User: The target is glucosamine-6-phosphate deaminase from Vibrio: MTDTTNLSNEQLSLLGKALLSVQRLENSLYQSIRALCKQNSSSDTQAIENLTSEQFLKGTITELKPVIQQLYDVFGETLALSSAELNEFLYKRNLVSLSFWQVTTTSVKGNEKLANPTQFLQELIDQCDLWLTKVDHK

The starting design is a 76-residue minibinder: SRVERAEREFERAGDRFEEQVESAYDLAQEVLEQWPNMPSPEAEQAGEDRVADAFARAVQNYQDAKADFDRVVDNS

Modelled complex:
Amino acid sequence: MTDTTNLSNEQLSLLGKALLSVQRLENSLYQSIRALCKQNSSSDTQAIENLTSEQFLKGTITELKPVIQQLYDVFGETLALSSAELNEFLYKRNLVSLSFWQVTTTSVKGNEKLANPTQFLQELIDQCDLWLTKVDHK
Amino acid sequence: SRVERAEREFERAGDRFEEQVESAYDLAQEVLEQWPNMPSPEAEQAGEDRVADAFARAVQNYQDAKADFDRVVDNS
């Protein structure tokens, strides 16, 4: 019988750092998007202009998908992250924020598990730092 | 049934977990807003610890609810 698995102190420390790294990137991305909208005040970007910080920070991939698609249709290559990079980020963000406990436990439902939760968190932190550098230099 | 009631209680524990995670996001935002005013490794670590502690409480609460649910299923 598989029991629930507690997160180690190392994993909790990395989770805190990962969540902060994710939010730092989200804040910088949101501000970058707002700056692009201001530079193009006559654009057909109503959904992007109506996007609040809270909606961006807390939105699921499904909720944000139409806005993200419009964003890349309008601004394309001027964005620091590619569409693939942004979608990868949002996927990993959702894993950490909403699904991490489920994908790291030994629960018998859904046999898919992260093979190494500690490595996943460390790689996410590193990836967010890299992406943040790209966003901040645009 | 007893199992059906336990299932609903565990579903509500999942809803509470999502709420606690959302509160941890709000805390992380507060931490990030404070860091430019207190830029030190100690302040960064304290902020990371605060966020980690908020998630640890959320995870522990959810794991406790899962253990309660499993106990009901095992005893049925």

Where does it sit?

Model: Its two helices lie against a mostly helical site, where the target's hydrophobic Leu12, Leu15, Leu19, Leu20 and Trp101 are bordered by polar Gln23, Arg24, Asn27 and Lys58. All structures and binding effects here are computed estimates, untested by experiment.

User: Is Ala28Gly/Ala52Ile/Phe55Tyr bad news for binding?

Model: No, predicted binding rises, and this mutant becomes the current lead. On binder helix 2, the larger Ile52 trades target Leu12 for Ser13, Gly16 and Lys17, while Tyr55 keeps target Leu19, swaps Leu15 for Gly16 and hydrogen-bonds to Gln23. Position 28, on helix 1, only grazes the target before and after. The pose also shifts, and no single mutation can take the credit.

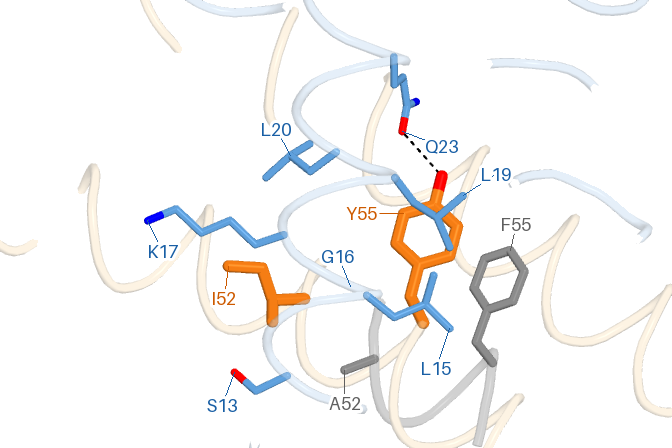
Phe55Tyr and Ala52Ile, with old side chains gray, new ones orange, and target residues including Gly16, Leu19 and Gln23 blue. Only one of the repeated predictions is pictured each time, with dashes for its possible hydrogen bonds; the text goes by what most predictions agree on, which may be fewer bonds.

User: Gain, loss or no change from Gln29His/Gln63Val/Asp70Tyr?

Model: A large predicted loss, with no reliable pose. Binder Gln29 had hydrogen-bonded to target Gln23 and Asn27, and binder Gln63 had rested against target Asn6, Leu7 and Trp101. Replacing those glutamines may be the cost, since Asp70 had no stable contact.

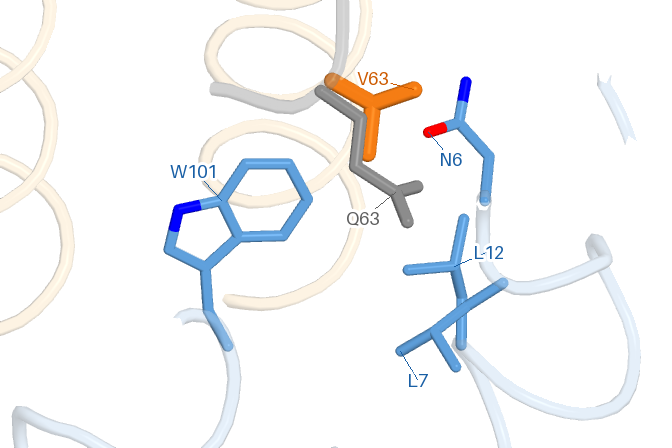
Gln63Val overlaid on the earlier pose, near target Asn6, Leu7 and Trp101.

User: What does Leu32Met do to affinity?

Model: It leaves predicted affinity about the same, so the current lead stands. Methionine keeps leucine's contacts with target Gln23 and Arg24 but loses Leu20, which binder Ile52 picks up. A flexible hydrophobic residue of similar size seems acceptable at this helix 1 position.

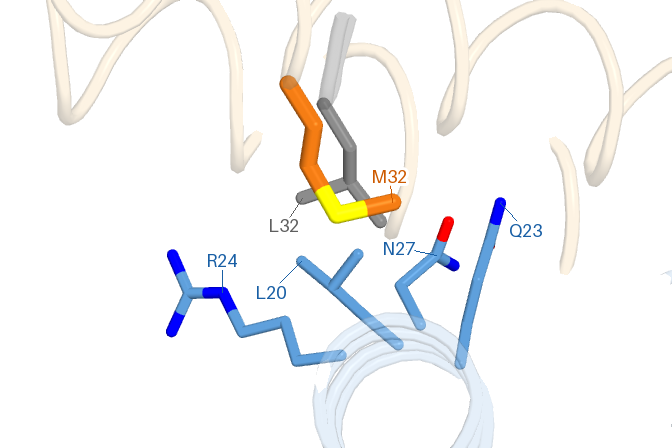
Leu32Met beside target Leu20, Gln23 and Arg24.

User: Would Tyr25Phe/Tyr55Phe be worth keeping?

Model: No, modeled binding declines. On helix 1, Phe25 retains the backbone hydrogen bond with target Gln23 but moves from Leu57 to Lys58. Binder Phe55 keeps target Leu19, losing Gly16 and its own bond to Gln23. That missing bond is a plausible cause, though both hydroxyls go at once.

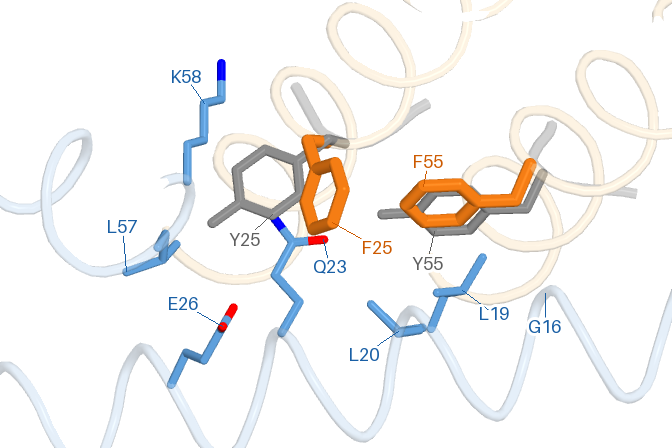
Tyr25Phe and Tyr55Phe with target Leu19, Gln23, Leu57 and Lys58.

User: Consider Tyr55Asp/Gln60Arg. Does it raise, lower or preserve binding?

Model: It lowers predicted binding. Binder Asp55 loses target Gly16 and Gln23 and puts a charge against hydrophobic Leu19, probably a poor match. Further along helix 2, Arg60 exchanges packing against target Leu12 for a hydrogen bond to Asn9.

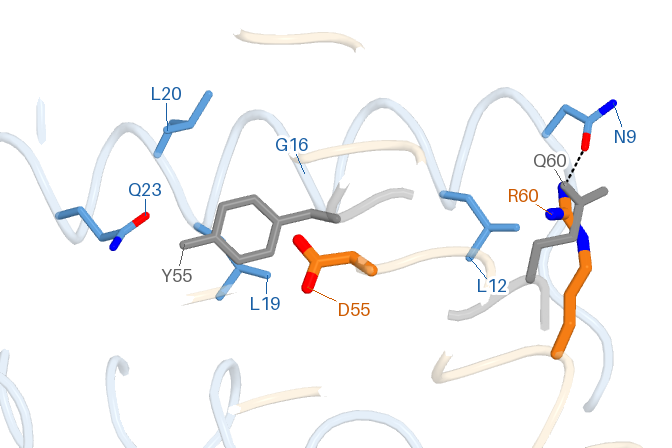
Tyr55Asp and Gln60Arg with target Asn9, Leu12, Leu19 and Gln23.

User: Does Tyr25Thr/Leu32Ser/Ala56Trp hurt binding?

Model: Yes, predicted binding suffers badly, and the binder's placement becomes uncertain. Small polar residues replace side chains that covered target Leu20, Gln23, Arg24 and Leu57, while tryptophan may crowd target Leu12, where alanine fitted. Any of these could contribute.

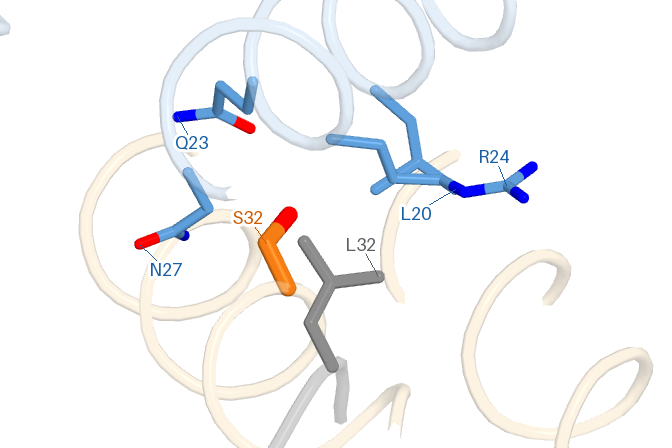
Leu32Ser with target Leu20, Gln23 and Arg24.

User: Gain, loss or no change from Leu32Phe/Glu48Phe/Gln60Phe?

Model: A large computed loss, without a dependable pose. Phenylalanine cannot reproduce binder Glu48's salt bridge to target Arg24. The rings may also fit poorly where binder Leu32 and Gln60 met target Leu20 and Leu12, respectively.

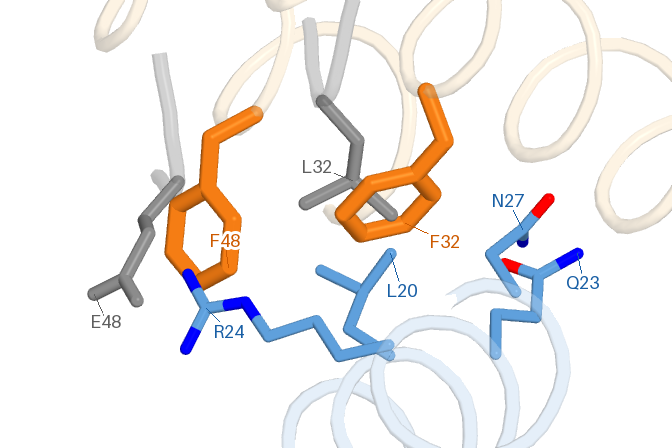
Leu32Phe and Glu48Phe near target Leu20 and Arg24.

User: What happens to affinity with Leu32Val/Ile52Leu?

Model: It is predicted to fall sharply. Binder Val32 trades target Leu20 for Asn27, and binder Leu52 loses target Ser13. Nearby, binder Gln29 loses its hydrogen bonds to target Gln23 and Asn27. Both swaps remain hydrophobic, suggesting that side-chain shape matters and can disturb neighbors.

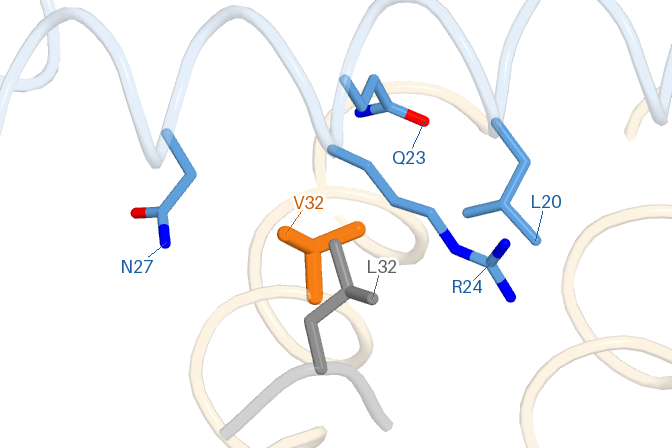
Leu32Val beside target Leu20, Gln23, Arg24 and Asn27.

User: If Phe17Trp/Ile52Gln/Asp74Leu were adopted, would it be worth keeping?

Model: No, expected binding declines. Binder Trp17 reaches target Trp101, where the current lead's Phe17 has no lasting contact, and position 74 stays off the interface. Binder Gln52 keeps target Gly16 and Lys17 but loses Ser13, so its polar amide may fill that spot less well.

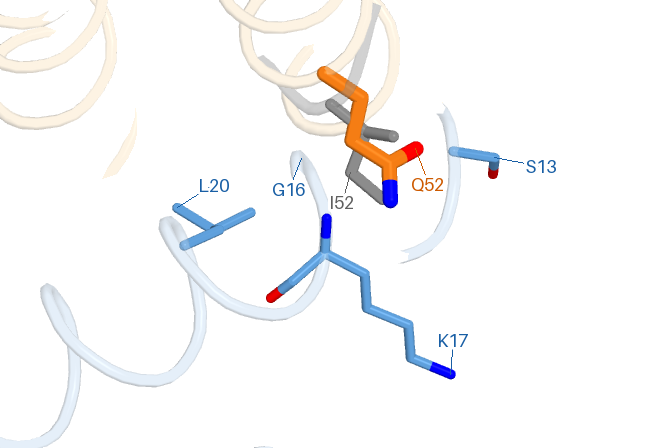
Ile52Gln with target Ser13, Gly16 and Lys17.

User: Does Phe17Tyr/Val21Asn raise, lower or preserve binding?

Model: It raises predicted binding greatly, making this mutant the current lead. Both helix 1 positions become more polar. Neither held a stable contact before, and now Tyr17 merely brushes target Ser97 while Asn21 still has none. The contacts do not explain the gain.

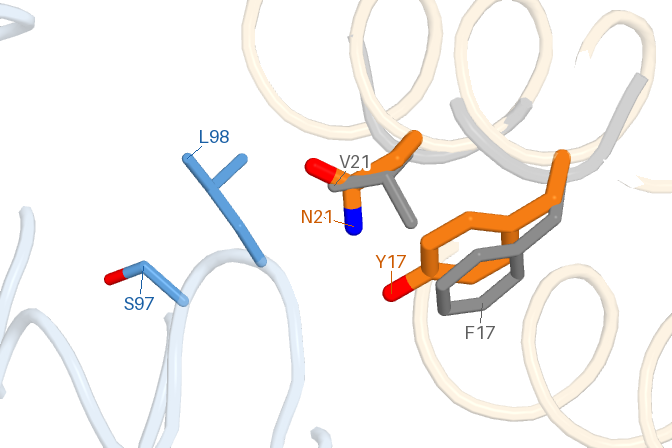
Phe17Tyr and Val21Asn near target Ser97 and Leu98.

User: Is Leu32Pro/Tyr62Arg bad news for binding?

Model: Yes, modeled binding suffers. Binder Pro32 gives up target Leu20, Gln23 and Arg24, and proline, lacking a backbone NH, may distort helix 1. On helix 2, Arg62 lies against target Trp101 as tyrosine did.

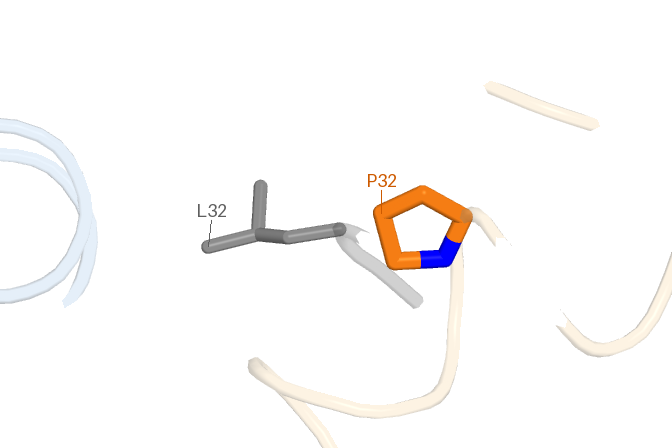
Leu32Pro, with the old binder overlaid on the new pose and no target residue close enough to draw.

User: Gain, loss or no change from Gln60Leu/Lys66Arg?

Model: Essentially no predicted change, so neither is kept. Binder Leu60 touches target Leu12 as glutamine did, suggesting the amide is dispensable. Position 66 remains positively charged and without a steady partner.

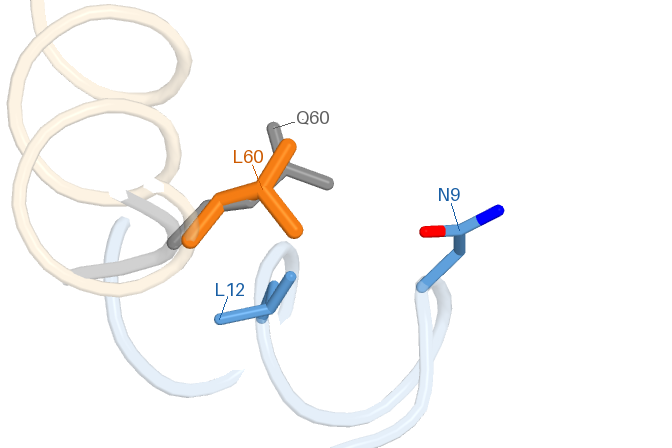
Gln60Leu beside target Asn9 and Leu12.

User: What does Glu30Asp do to affinity?

Model: It leaves computed affinity about the same and is not carried forward. This helix 1 side chain shortens but keeps its charge, and neither version engages the target.

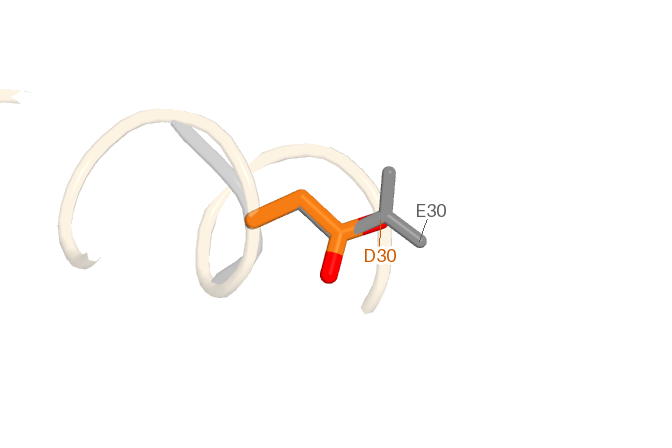
Glu30Asp, with no target residue near enough to show.

User: Would Val59Ala be worth keeping?

Model: Yes, predicted binding improves, and this becomes the current lead. On helix 2, valine touched target Leu12 and Leu15, whereas alanine meets Trp101. Binder Tyr17 gains a hydrogen bond to target Trp101, and binder Tyr25 gains one to target Glu26. The smaller residue may let the helices settle more favorably.

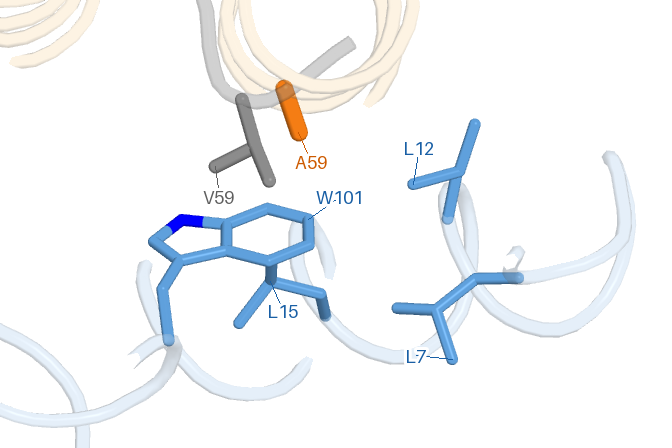
Val59Ala among target Leu7, Leu12, Leu15 and Trp101.

User: Consider Val51Arg/Ile52Thr. Does it raise, lower or preserve binding?

Model: It lowers predicted binding severely, leaving no trustworthy pose. Both original residues touched target Leu20, with Ile52 also covering the target's Ser13, Gly16 and Lys17. A long charged residue and a smaller polar one probably spoil that packing.

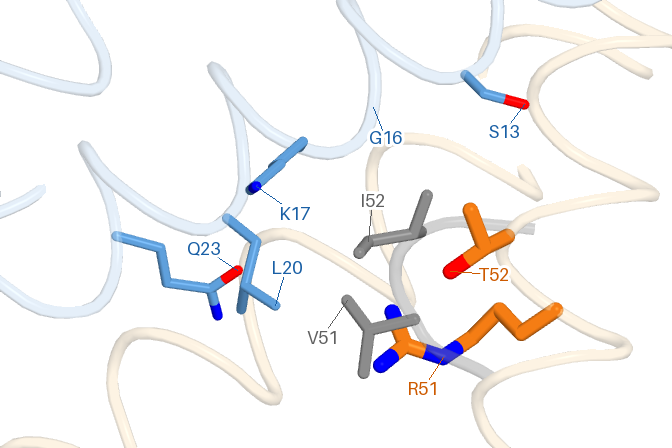
Val51Arg and Ile52Thr overlaid on the earlier pose, near target Gly16, Lys17 and Leu20.

User: Does Pro41Lys/Asp53Ala hurt binding?

Model: No, it is predicted to be about neutral, and the current lead stands. Neither helix 2 position holds a target contact before or after. Binder Glu22 loses its salt bridge to target Lys58, apparently at little cost.

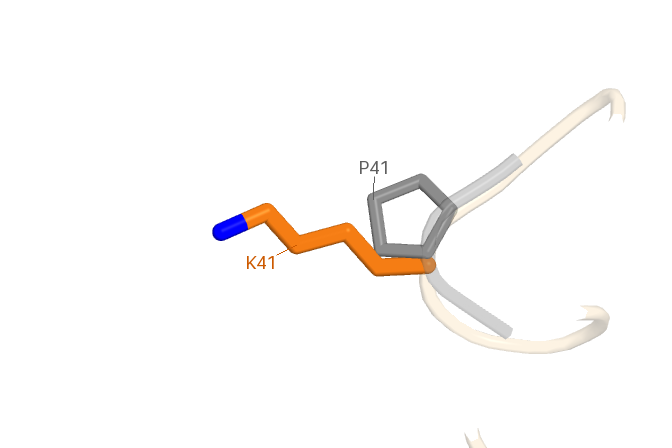
Pro41Lys, with no target residue within drawing range.

User: Which design is best overall?

Model: The one carrying Phe17Tyr/Val21Asn/Ala28Gly/Ala52Ile/Phe55Tyr/Val59Ala, which has a confidently modeled interface and far better predicted binding than the start: SRVERAEREFERAGDRYEEQNESAYDLGQEVLEQWPNMPSPEAEQAGEDRVIDAYARAAQNYQDAKADFDRVVDNS

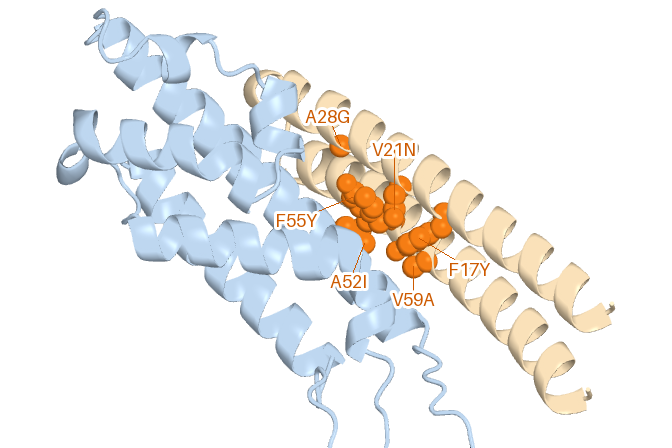
The final complex, with the target pale blue, the binder pale orange and the changed side chains as orange spheres.

User: What does this target want from a binder?

Model: The predictions favor hydrophobic packing along the target helix from Ser13 to Leu20, supplied by binder Val51, Ile52 and Tyr55. Beside it they favor polar partners: binder Tyr25, Gln29 and Tyr55 around target Gln23, Glu26 and Asn27, and binder Glu48 opposite target Arg24. Binder position 32 suits leucine or methionine, and position 59 prefers alanine to valine, joining binder Tyr17 and Tyr62 at target Trp101. Tyr17 and Asn21 are favored as a pair, with their separate contributions unknown.

The substitutions tried at binder positions 30, 41, 53 and 66 appear tolerated, as does leucine at 60. The predictions discourage charged or polar replacements at 51 and 52, giving up the tyrosines at 25 and 55 or the glutamines at 29 and 63, and short, aromatic or helix-breaking residues at 32. Those warnings come from combined mutations, so the blame on any one position remains an inference.